# Substitutions in a minibinder against a y4mF-family transcriptional regulator

Target sequence: MIRKLSPVDEAGKKALAELGNRLRTLRIMRSDTMAQMAQRLQCSLSTYTALEKGVATTQLGLLVNALSILGALDSLSAVAPVPVESLVNNDAMRKRVRKMNPTIPTDKEIDF

Starting binder sequence: MSERVLELLERLIEAVYDGNKEEMRRLLRELKGIEGKEDFIEAAEEFLAIIKDDEDDFMLEIKEEVREALAAVR

A model of the two together, with the target as the first chain:
Amino acid sequence: MIRKLSPVDEAGKKALAELGNRLRTLRIMRSDTMAQMAQRLQCSLSTYTALEKGVATTQLGLLVNALSILGALDSLSAVAPVPVESLVNNDAMRKRVRKMNPTIPTDKEIDF
Amino acid sequence: MSERVLELLERLIEAVYDGNKEEMRRLLRELKGIEGKEDFIEAAEEFLAIIKDDEDDFMLEIKEEVREALAAVR
């Protein structure tokens, strides 16, 4: 007997299900049917439905193309955000921060 | 697969999303009554793929009903 193992843990499953639900919401807001999405994506209805259910084995390209059709491709820019401090990871920059007075006076907004 | 059959399959998928057991049974009966064995086979196989990971007792009954209907047509 062959068992199919999920490629993601339970937290990952939940995140993918929530993503799929947001895709479903976007589609409905645009008055698109699942069949129309599948036709535009050149995939079967079951393949498209797997995307909306957040099935972990869904091809990444399908997600990208669906986001493009739904007008949400730019949302990928928010995925895996790199903290600003990490982008400026430089010993000179860290030494500069340490030279600053660690007890900076509190903003005057508290006074009053 | 005809546009009518696709619409029926989509309604069935929405019933699964909603957990609407009575609607699922009603739509499955309608699907089993469509004209054209090839359209039924295609739609039924798509539906089984869609619900493959649904493992509660009700969904297992639905899968068995679909498999029996496929066997009767093939």

The target is a y4mF-family transcriptional regulator from Chitinibacteraceae, and the binder is a 74-residue helical minibinder. Every structure and binding change here is a computational prediction, not an observation.

The binder's first helix lies against the target's Met34 and Leu45. Along it, Leu9 and Ile13 make hydrophobic contacts, Glu10 hydrogen-bonds to the Met34 backbone, Glu14 forms salt bridges with the target's Arg24 and Arg27, and Tyr17 reaches the target's Glu52. From the binder's third helix, Glu46 and Ile50 meet the target's Ser46, while Asp54, in a loop, pairs with the target's Lys53.

Each mutant is built on the running best, initially the starting binder, and compared with it. All substitutions are in the binder.

## Leu9→Phe, Ile13→Val and Glu46→Lys

With these substitutions, how does the binder compare with the running best?

Result: It is predicted to bind far worse.

Leu9 and Ile13 both rest against the target's Leu45, and Glu46 hydrogen-bonds to its Ser46. The mutant has no reliable pose, so its contacts are unknown. Reshaping the hydrophobic pair or reversing the charge at 46 could be responsible.

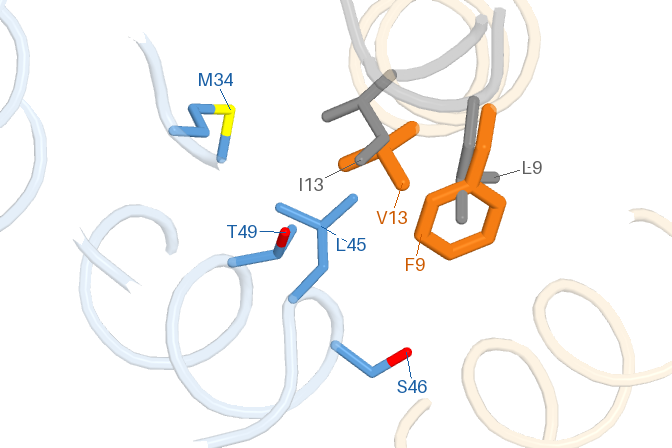
Ile13→Val and Leu9→Phe by the target's Met34, Leu45, Ser46 and Thr49, with old side chains gray, new ones orange and target residues blue. Each close-up shows one of several predicted models, with close polar atoms joined by dashes; the text follows the consensus of the predictions, so the two can differ.

## Glu10→Phe and Glu46→Lys

What is the expected effect of this pair on binding?

Result: It is expected to diminish binding greatly.

Both glutamates hydrogen-bond to the target's backbone, at Met34 and Ser46 respectively. Neither phenylalanine nor lysine can accept such a bond with its side chain, which may be why no convincing complex emerges.

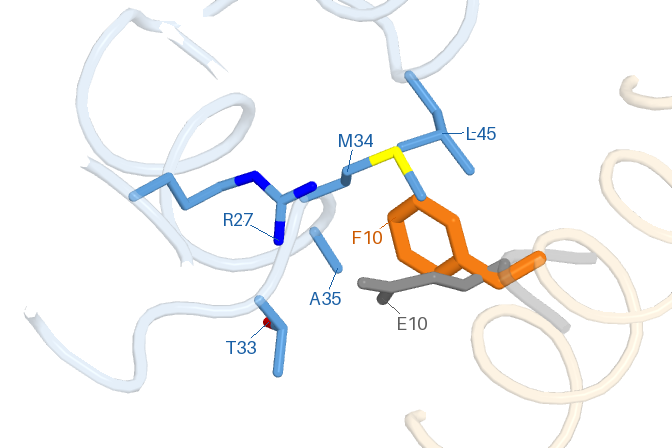
Glu10→Phe, overlaid on the earlier pose, near the target's Thr33, Met34 and Ala35.

## Tyr17→Glu

How would you describe the impact of Tyr17→Glu on binding?

Result: Strongly negative, according to the prediction.

Tyr17, on the first helix, leans on the target's Arg24 and Met34 and hydrogen-bonds to its Glu52. With glutamate, the binder cannot be placed reliably. It probably suffers from losing nonpolar surface and bringing a negative charge near Glu52.

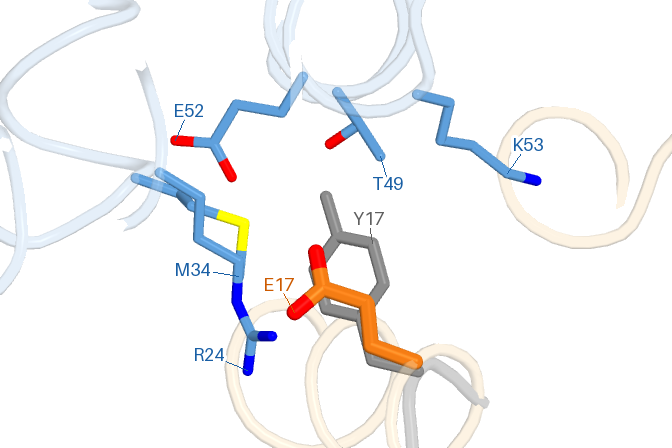
Tyr17→Glu, overlaid on the earlier pose, among the target's Arg24, Met34, Glu52 and Lys53.

## Leu9→Met, Glu46→Asp and Asp54→Ala

Will the target be bound less tightly after these substitutions?

Result: Yes, the model predicts less tight binding.

The pose becomes uncertain. Aspartate keeps the charge of Glu46 but may be too short to reach the target's Ser46. Alanine cannot keep the salt bridge to the target's Lys53, and methionine changes the shape facing its Leu45. Their shares of the loss cannot be separated.

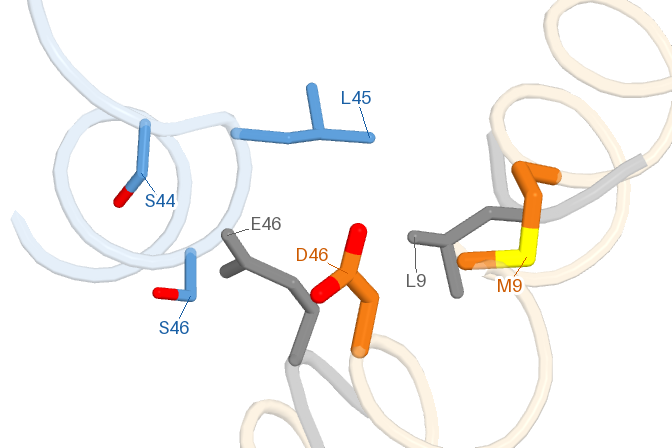
Glu46→Asp and Leu9→Met beside the target's Ser44, Leu45 and Ser46.

## Glu10→Asn and Ala49→Arg

Is this mutant a poorer binder than the running best?

Result: No, it is predicted to be a better one, and it becomes the running best.

Glu10 lay against the target's Thr33 and Met34, bonding to the Met34 backbone. Asn10 hydrogen-bonds to the backbone of both Met34 and Ala35 and nestles against Ala35, so a short amide seems to suit this spot. Arg49, on the third helix, only grazes the target's Ser46, as alanine did. The contacts point toward Asn10, but neither substitution is tested alone.

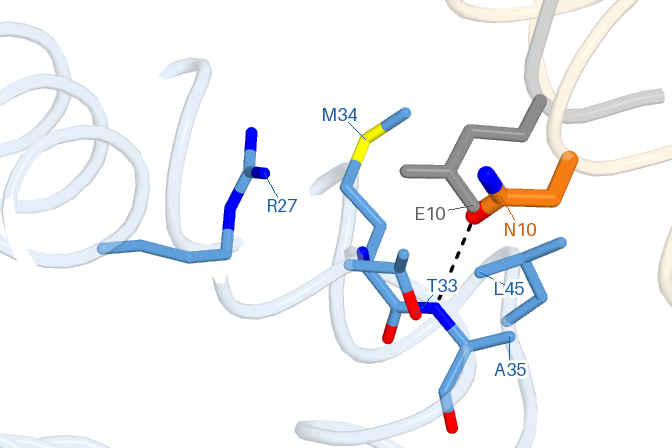
Glu10→Asn beside the target's Thr33, Met34 and Ala35.

## Leu9→Ala, Glu14→Ile and Glu46→Arg

Does this mutant bind the target less well than the running best?

Result: Yes, far less well in the model.

No dependable pose is found. Isoleucine cannot replace the salt bridges from Glu14 to the target's Arg24 and Arg27, and alanine offers its Leu45 less surface. Arginine is probably a poor substitute for Glu46, which now bonds to the target's backbone at both Leu45 and Ser46.

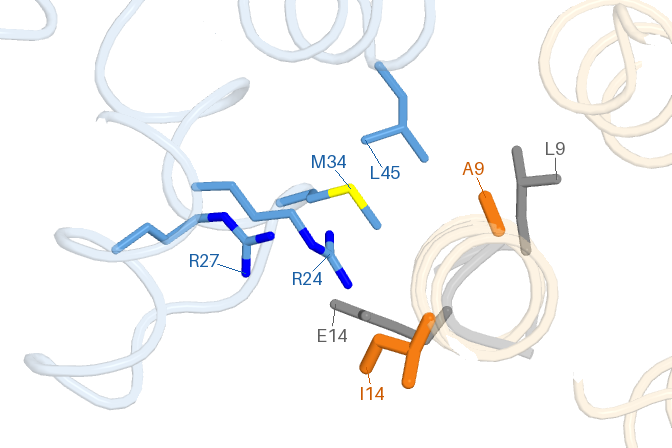
Glu14→Ile and Leu9→Ala, overlaid on the earlier pose, with the target's Arg24, Arg27, Met34 and Leu45.

## Leu6→Phe, Glu14→Met and Tyr17→Glu

How does this combination compare with the running best?

Result: Its predicted binding is much worse.

Leu6, early in the first helix, touches the target's Ala35, while Glu14 and Tyr17 both meet its Arg24 and Met34. The mutant's placement is unresolved. Tyr17→Glu was already damaging alone, so we learn little about the other substitutions, although methionine cannot form salt bridges.

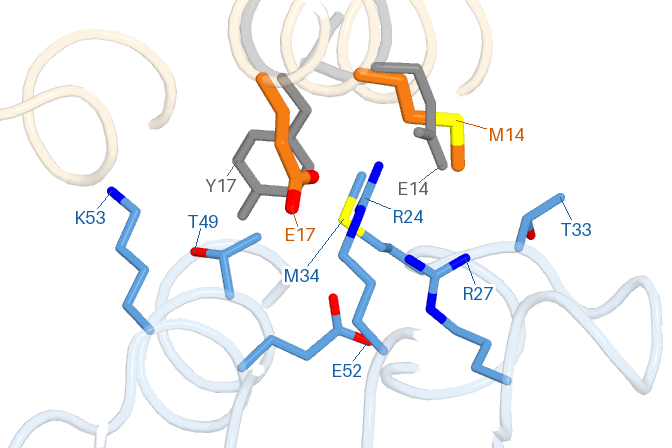
Tyr17→Glu and Glu14→Met, overlaid on the earlier pose, near the target's Arg24, Arg27, Met34 and Glu52.

## Glu46→Gly

In short, what should Glu46→Gly do to binding?

Result: It is expected to weaken binding sharply.

This substitution isolates position 46, and it is enough to leave the pose in doubt. Glycine removes the carboxylate that engages the target's Leu45 and Ser46 backbone and the Ser46 side chain. Those bonds probably anchor the third helix, though glycine may also destabilize the helix itself.

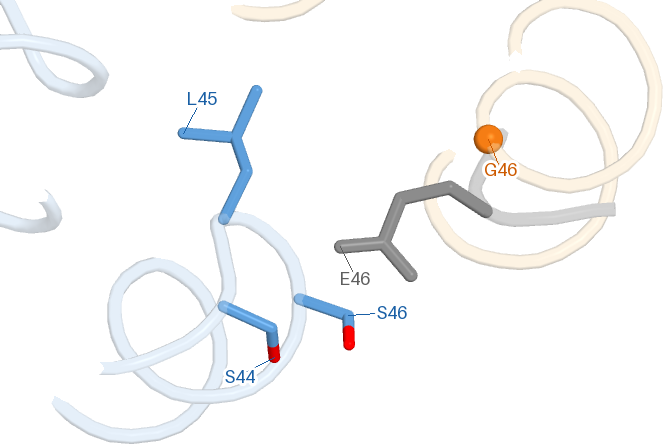
Glu46→Gly, overlaid on the earlier pose, opposite the target's Ser44, Leu45 and Ser46.

## Asn10→Phe, Glu14→Leu and Asp18→Glu

What impact do these substitutions have on binding?

Result: A large negative one, the model suggests.

The prediction settles on no clear arrangement. Hydrophobic side chains cannot reproduce the bonds from Asn10 to the target's backbone or from Glu14 to its arginines, a plausible cause. Asp18 only brushes the target's Arg24, and the effect of lengthening it is unknown.

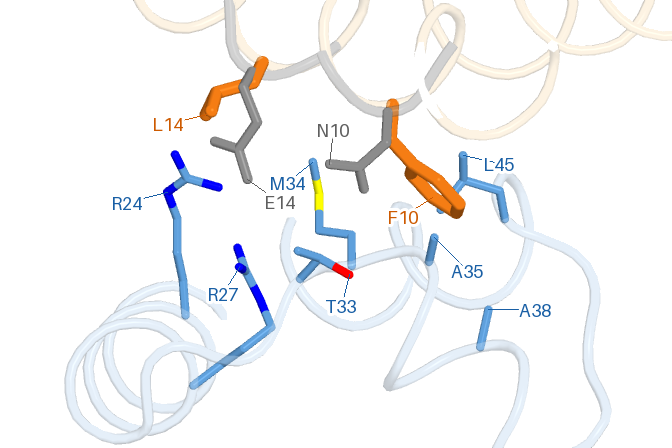
Asn10→Phe and Glu14→Leu, overlaid on the earlier pose, with the target's Arg24, Arg27, Met34 and Ala35.

## Leu9→Val and Asn10→Ile

Will this pair loosen the binder's hold on the target?

Result: Yes, the computed hold is much looser.

There is no trustworthy pose to inspect. Isoleucine lacks the amide that bonds to the target's Met34 and Ala35, and valine may fall short of its Leu45. Both are also beta-branched, which can be unfavorable in a helix.

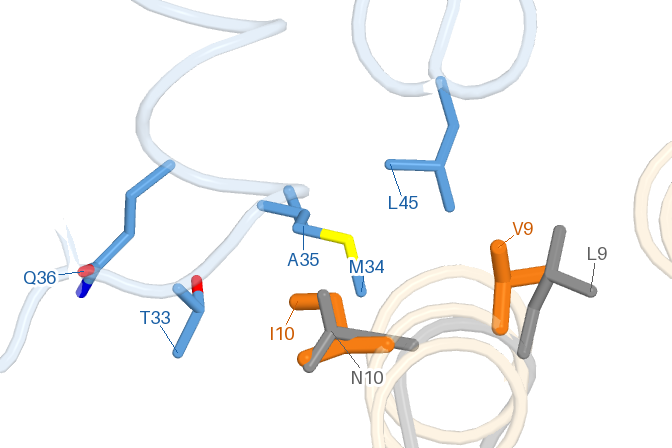
Asn10→Ile and Leu9→Val, overlaid on the earlier pose, by the target's Met34, Ala35 and Leu45.

## Ile13→Ala

Is the Ile13→Ala mutant a poorer binder than the running best?

Result: No, it is modelled as a better binder and becomes the running best.

Ile13 sat against the target's Met34 and Leu45, whereas Ala13 touches its Thr49. Other contacts shift too. The binder's Asp18 gains a salt bridge to Arg24, and Tyr17 trades Met34 for contact with Glu52 and a hydrogen bond to Asn21. The binder's Leu9 and Glu46 lose their packing against Leu45 and Ser46 respectively, though Glu46 keeps its hydrogen bonds. The smaller side chain may let the first helix settle into a better position.

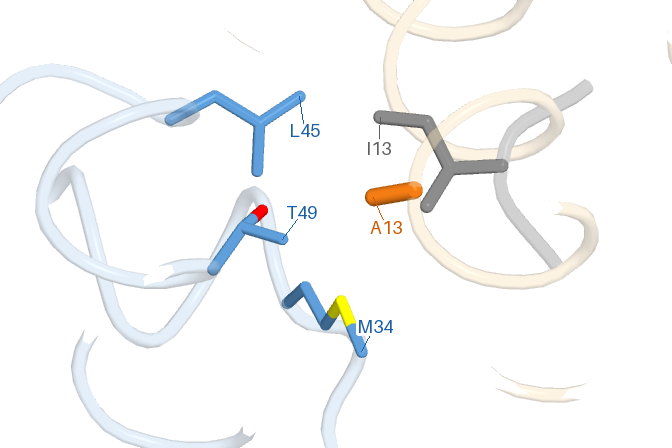
Ile13→Ala among the target's Met34, Leu45 and Thr49.

## Val16→Phe, Glu46→Thr and Arg49→Tyr

Does this combination bind less well than the running best?

Result: Yes, it is predicted to bind far less well.

Val16 and Arg49 only skim the target, at Lys53 and Ser46. Aromatic rings there might add contact or cause crowding, but the pose is too uncertain to tell. Threonine, shorter and uncharged, probably cannot maintain the hydrogen bonds of Glu46.

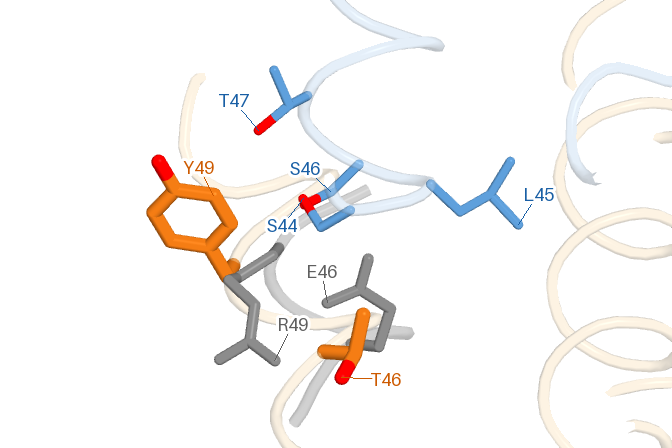
Glu46→Thr and Arg49→Tyr, overlaid on the earlier pose, near the target's Ser44, Leu45, Ser46 and Thr47.

## Ile50→Met

Following Ile50→Met, how does the binder compare with the running best?

Result: It binds far worse in the prediction.

Met50 lies against the target's Leu45 and Ser46 just as Ile50 does, so the local contacts do not explain the drop. Farther along, the binder's Asp54 loses its salt bridge to the target's Lys53. Perhaps the more rigid isoleucine helps position that loop.

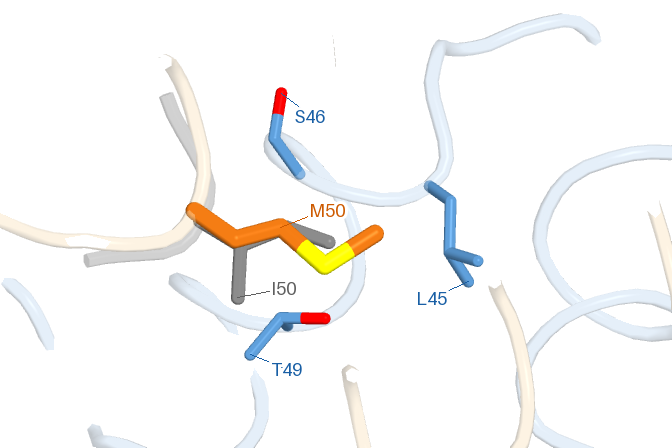
Ile50→Met against the target's Leu45, Ser46 and Thr49.

## Leu9→Arg and Glu46→Tyr

What effect should we expect from this pair?

Result: Binding is expected to fall steeply.

Leu9 now makes only glancing contact with the target's Leu45, and arginine brings a charge to that hydrophobic neighbor. Tyrosine replaces the carboxylate facing the target's Ser46 with a bulky ring. Either could account for the lack of a credible pose.

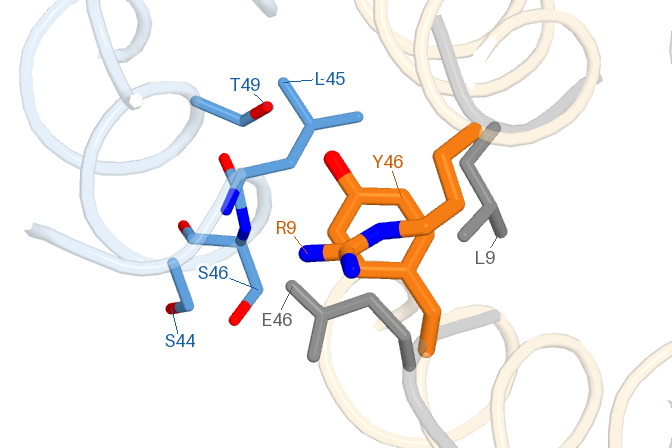
Glu46→Tyr and Leu9→Arg, overlaid on the earlier pose, by the target's Leu45, Ser46 and Thr49.

## Glu14→His and Asp54→Phe

How would you describe the impact of these substitutions?

Result: Very negative, going by the model.

Glu14 pairs with the target's Arg24 and Arg27, and Asp54 with its Lys53. Neither replacement is negatively charged, and the binder has no well-defined placement. Losing charge complementarity in both places is the likely reason.

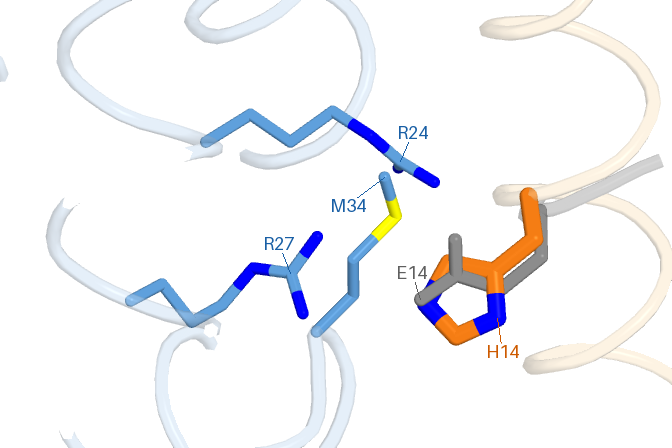
Glu14→His near the target's Arg24, Arg27 and Met34.

## Leu6→Glu, Arg49→Ile and Glu55→Arg

Will the target be held less tightly by this mutant?

Result: Yes, much less tightly, the model predicts.

Leu6 covers the target's Ala35, while Arg49 and the loop residue Glu55 scarcely reach its Ser46 and Met1. A charge may be unwelcome beside Ala35, but with no reliable pose, these peripheral contacts do not explain so large a loss.

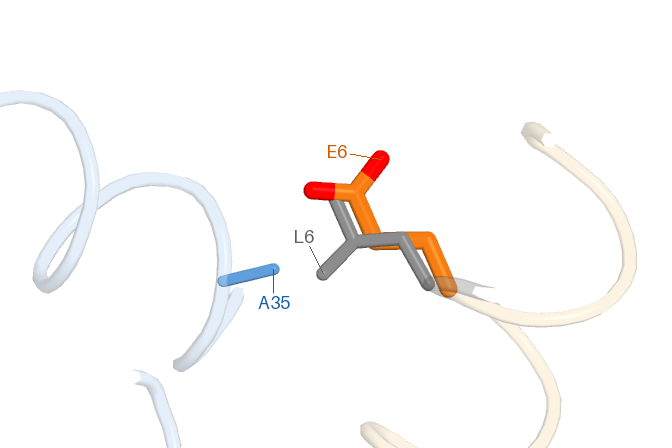
Leu6→Glu beside the target's Ala35.

## Glu46→Phe and Arg49→Ile

Does this pair make a poorer binder than the running best?

Result: Yes, a far poorer one by prediction.

Both third-helix positions face the target's Ser46, and the mutant's pose is unclear. Phenylalanine cannot make the side-chain hydrogen bonds of Glu46, a likely cost. Arg49→Ile also appeared in the previous mutant, so it may contribute despite the marginal contact there.

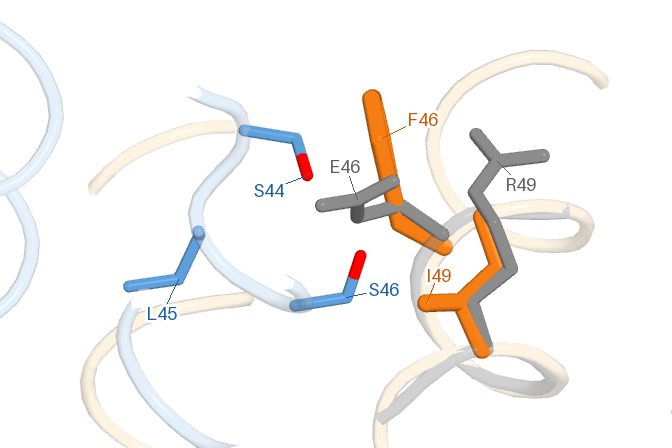
Glu46→Phe and Arg49→Ile, overlaid on the earlier pose, facing the target's Ser44, Leu45 and Ser46.

## Leu8→Ile, Tyr17→Leu and Asn20→Asp

Does this mutant bind less well than the running best?

Result: No, it is predicted to bind far better, and it becomes the running best.

Tyr17 touched the target's Arg24 and Glu52 and hydrogen-bonded to its Asn21. Leu17 gives up that bond but fits against Arg24, Met34, Glu52 and Lys53. Long charged side chains have nonpolar stems, which, together with methionine, may suit a compact hydrophobic residue. That would also fit the poor showing of glutamate here. Positions 8 and 20 make no consistent target contact before or after, but they could act indirectly, so the gain belongs to the whole set.

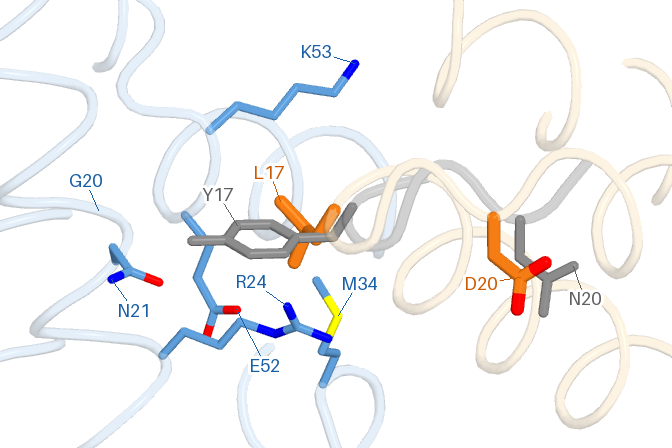
Tyr17→Leu and Asn20→Asp with the target's Asn21, Arg24, Met34, Glu52 and Lys53.

## Leu6→His and Asp18→Asn

With this pair in place, how does the binder compare with the running best?

Result: Its modelled binding is far worse.

Leu6 rests on the target's Ala35, but His6 makes no lasting contact. Asn18 still hydrogen-bonds to the target's Arg24, yet lacks the charge for the salt bridge that Asp18 makes. Either loss, or both, could explain the drop.

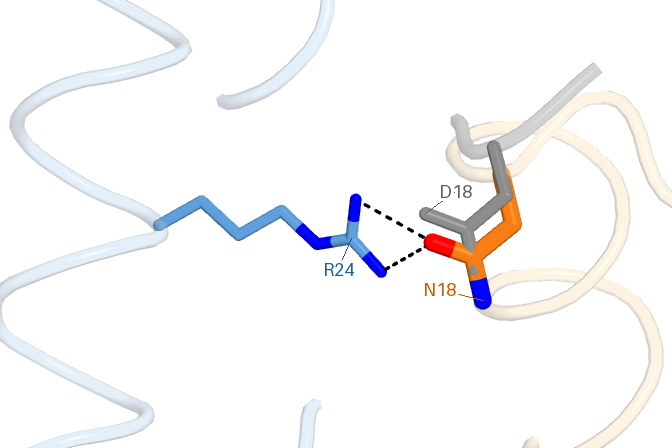
Asp18→Asn beside the target's Arg24.

## The final design and what the target wants

The best design overall carries Leu8→Ile, Glu10→Asn, Ile13→Ala, Tyr17→Leu, Asn20→Asp and Ala49→Arg. It is predicted to bind far better than the starting binder, with a confidently modelled interface.

Final binder sequence: MSERVLEILNRLAEAVLDGDKEEMRRLLRELKGIEGKEDFIEAAEEFLRIIKDDEDDFMLEIKEEVREALAAVR

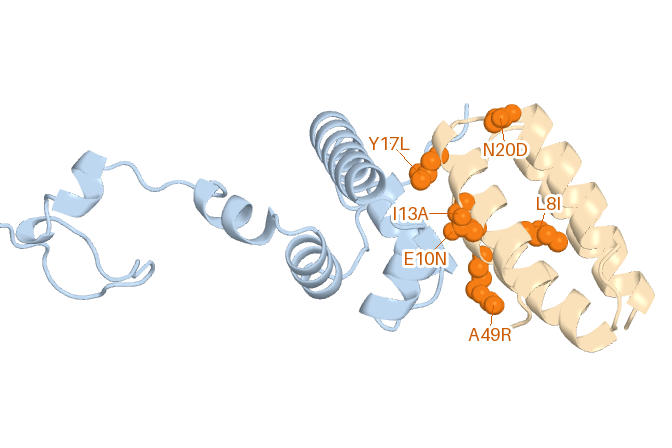
The final complex, with the target pale blue, the binder pale orange and side chains that differ from the start as orange spheres.

On the binder's first helix, the predictions favor a small residue at 13, where alanine ends up against the target's Met34, Leu45 and Thr49. They also favor a compact hydrophobic residue at 17, an asparagine at 10 to bond with the target's Met34 and Ala35 backbone, and a leucine at 6 over its Ala35. Acidic residues at 14 and 18 complement the target's Arg24, with Glu14 also reaching Arg27.

On the third helix and the loop beyond, they favor Glu46 for hydrogen bonds to the target's Leu45 and Ser46, Ile50 for packing against the same residues, and Asp54 for pairing with the target's Lys53.

The clearest things to avoid, each tested alone, are glutamate at 17, glycine at 46 and methionine at 50. Every other mutant that replaces Glu46 is also predicted to bind worse, as are those that remove the charge at 14, 18 or 54, replace Leu6 or Leu9, or put a hydrophobic residue at 10. Those substitutions always come with others, so the case against each is less certain.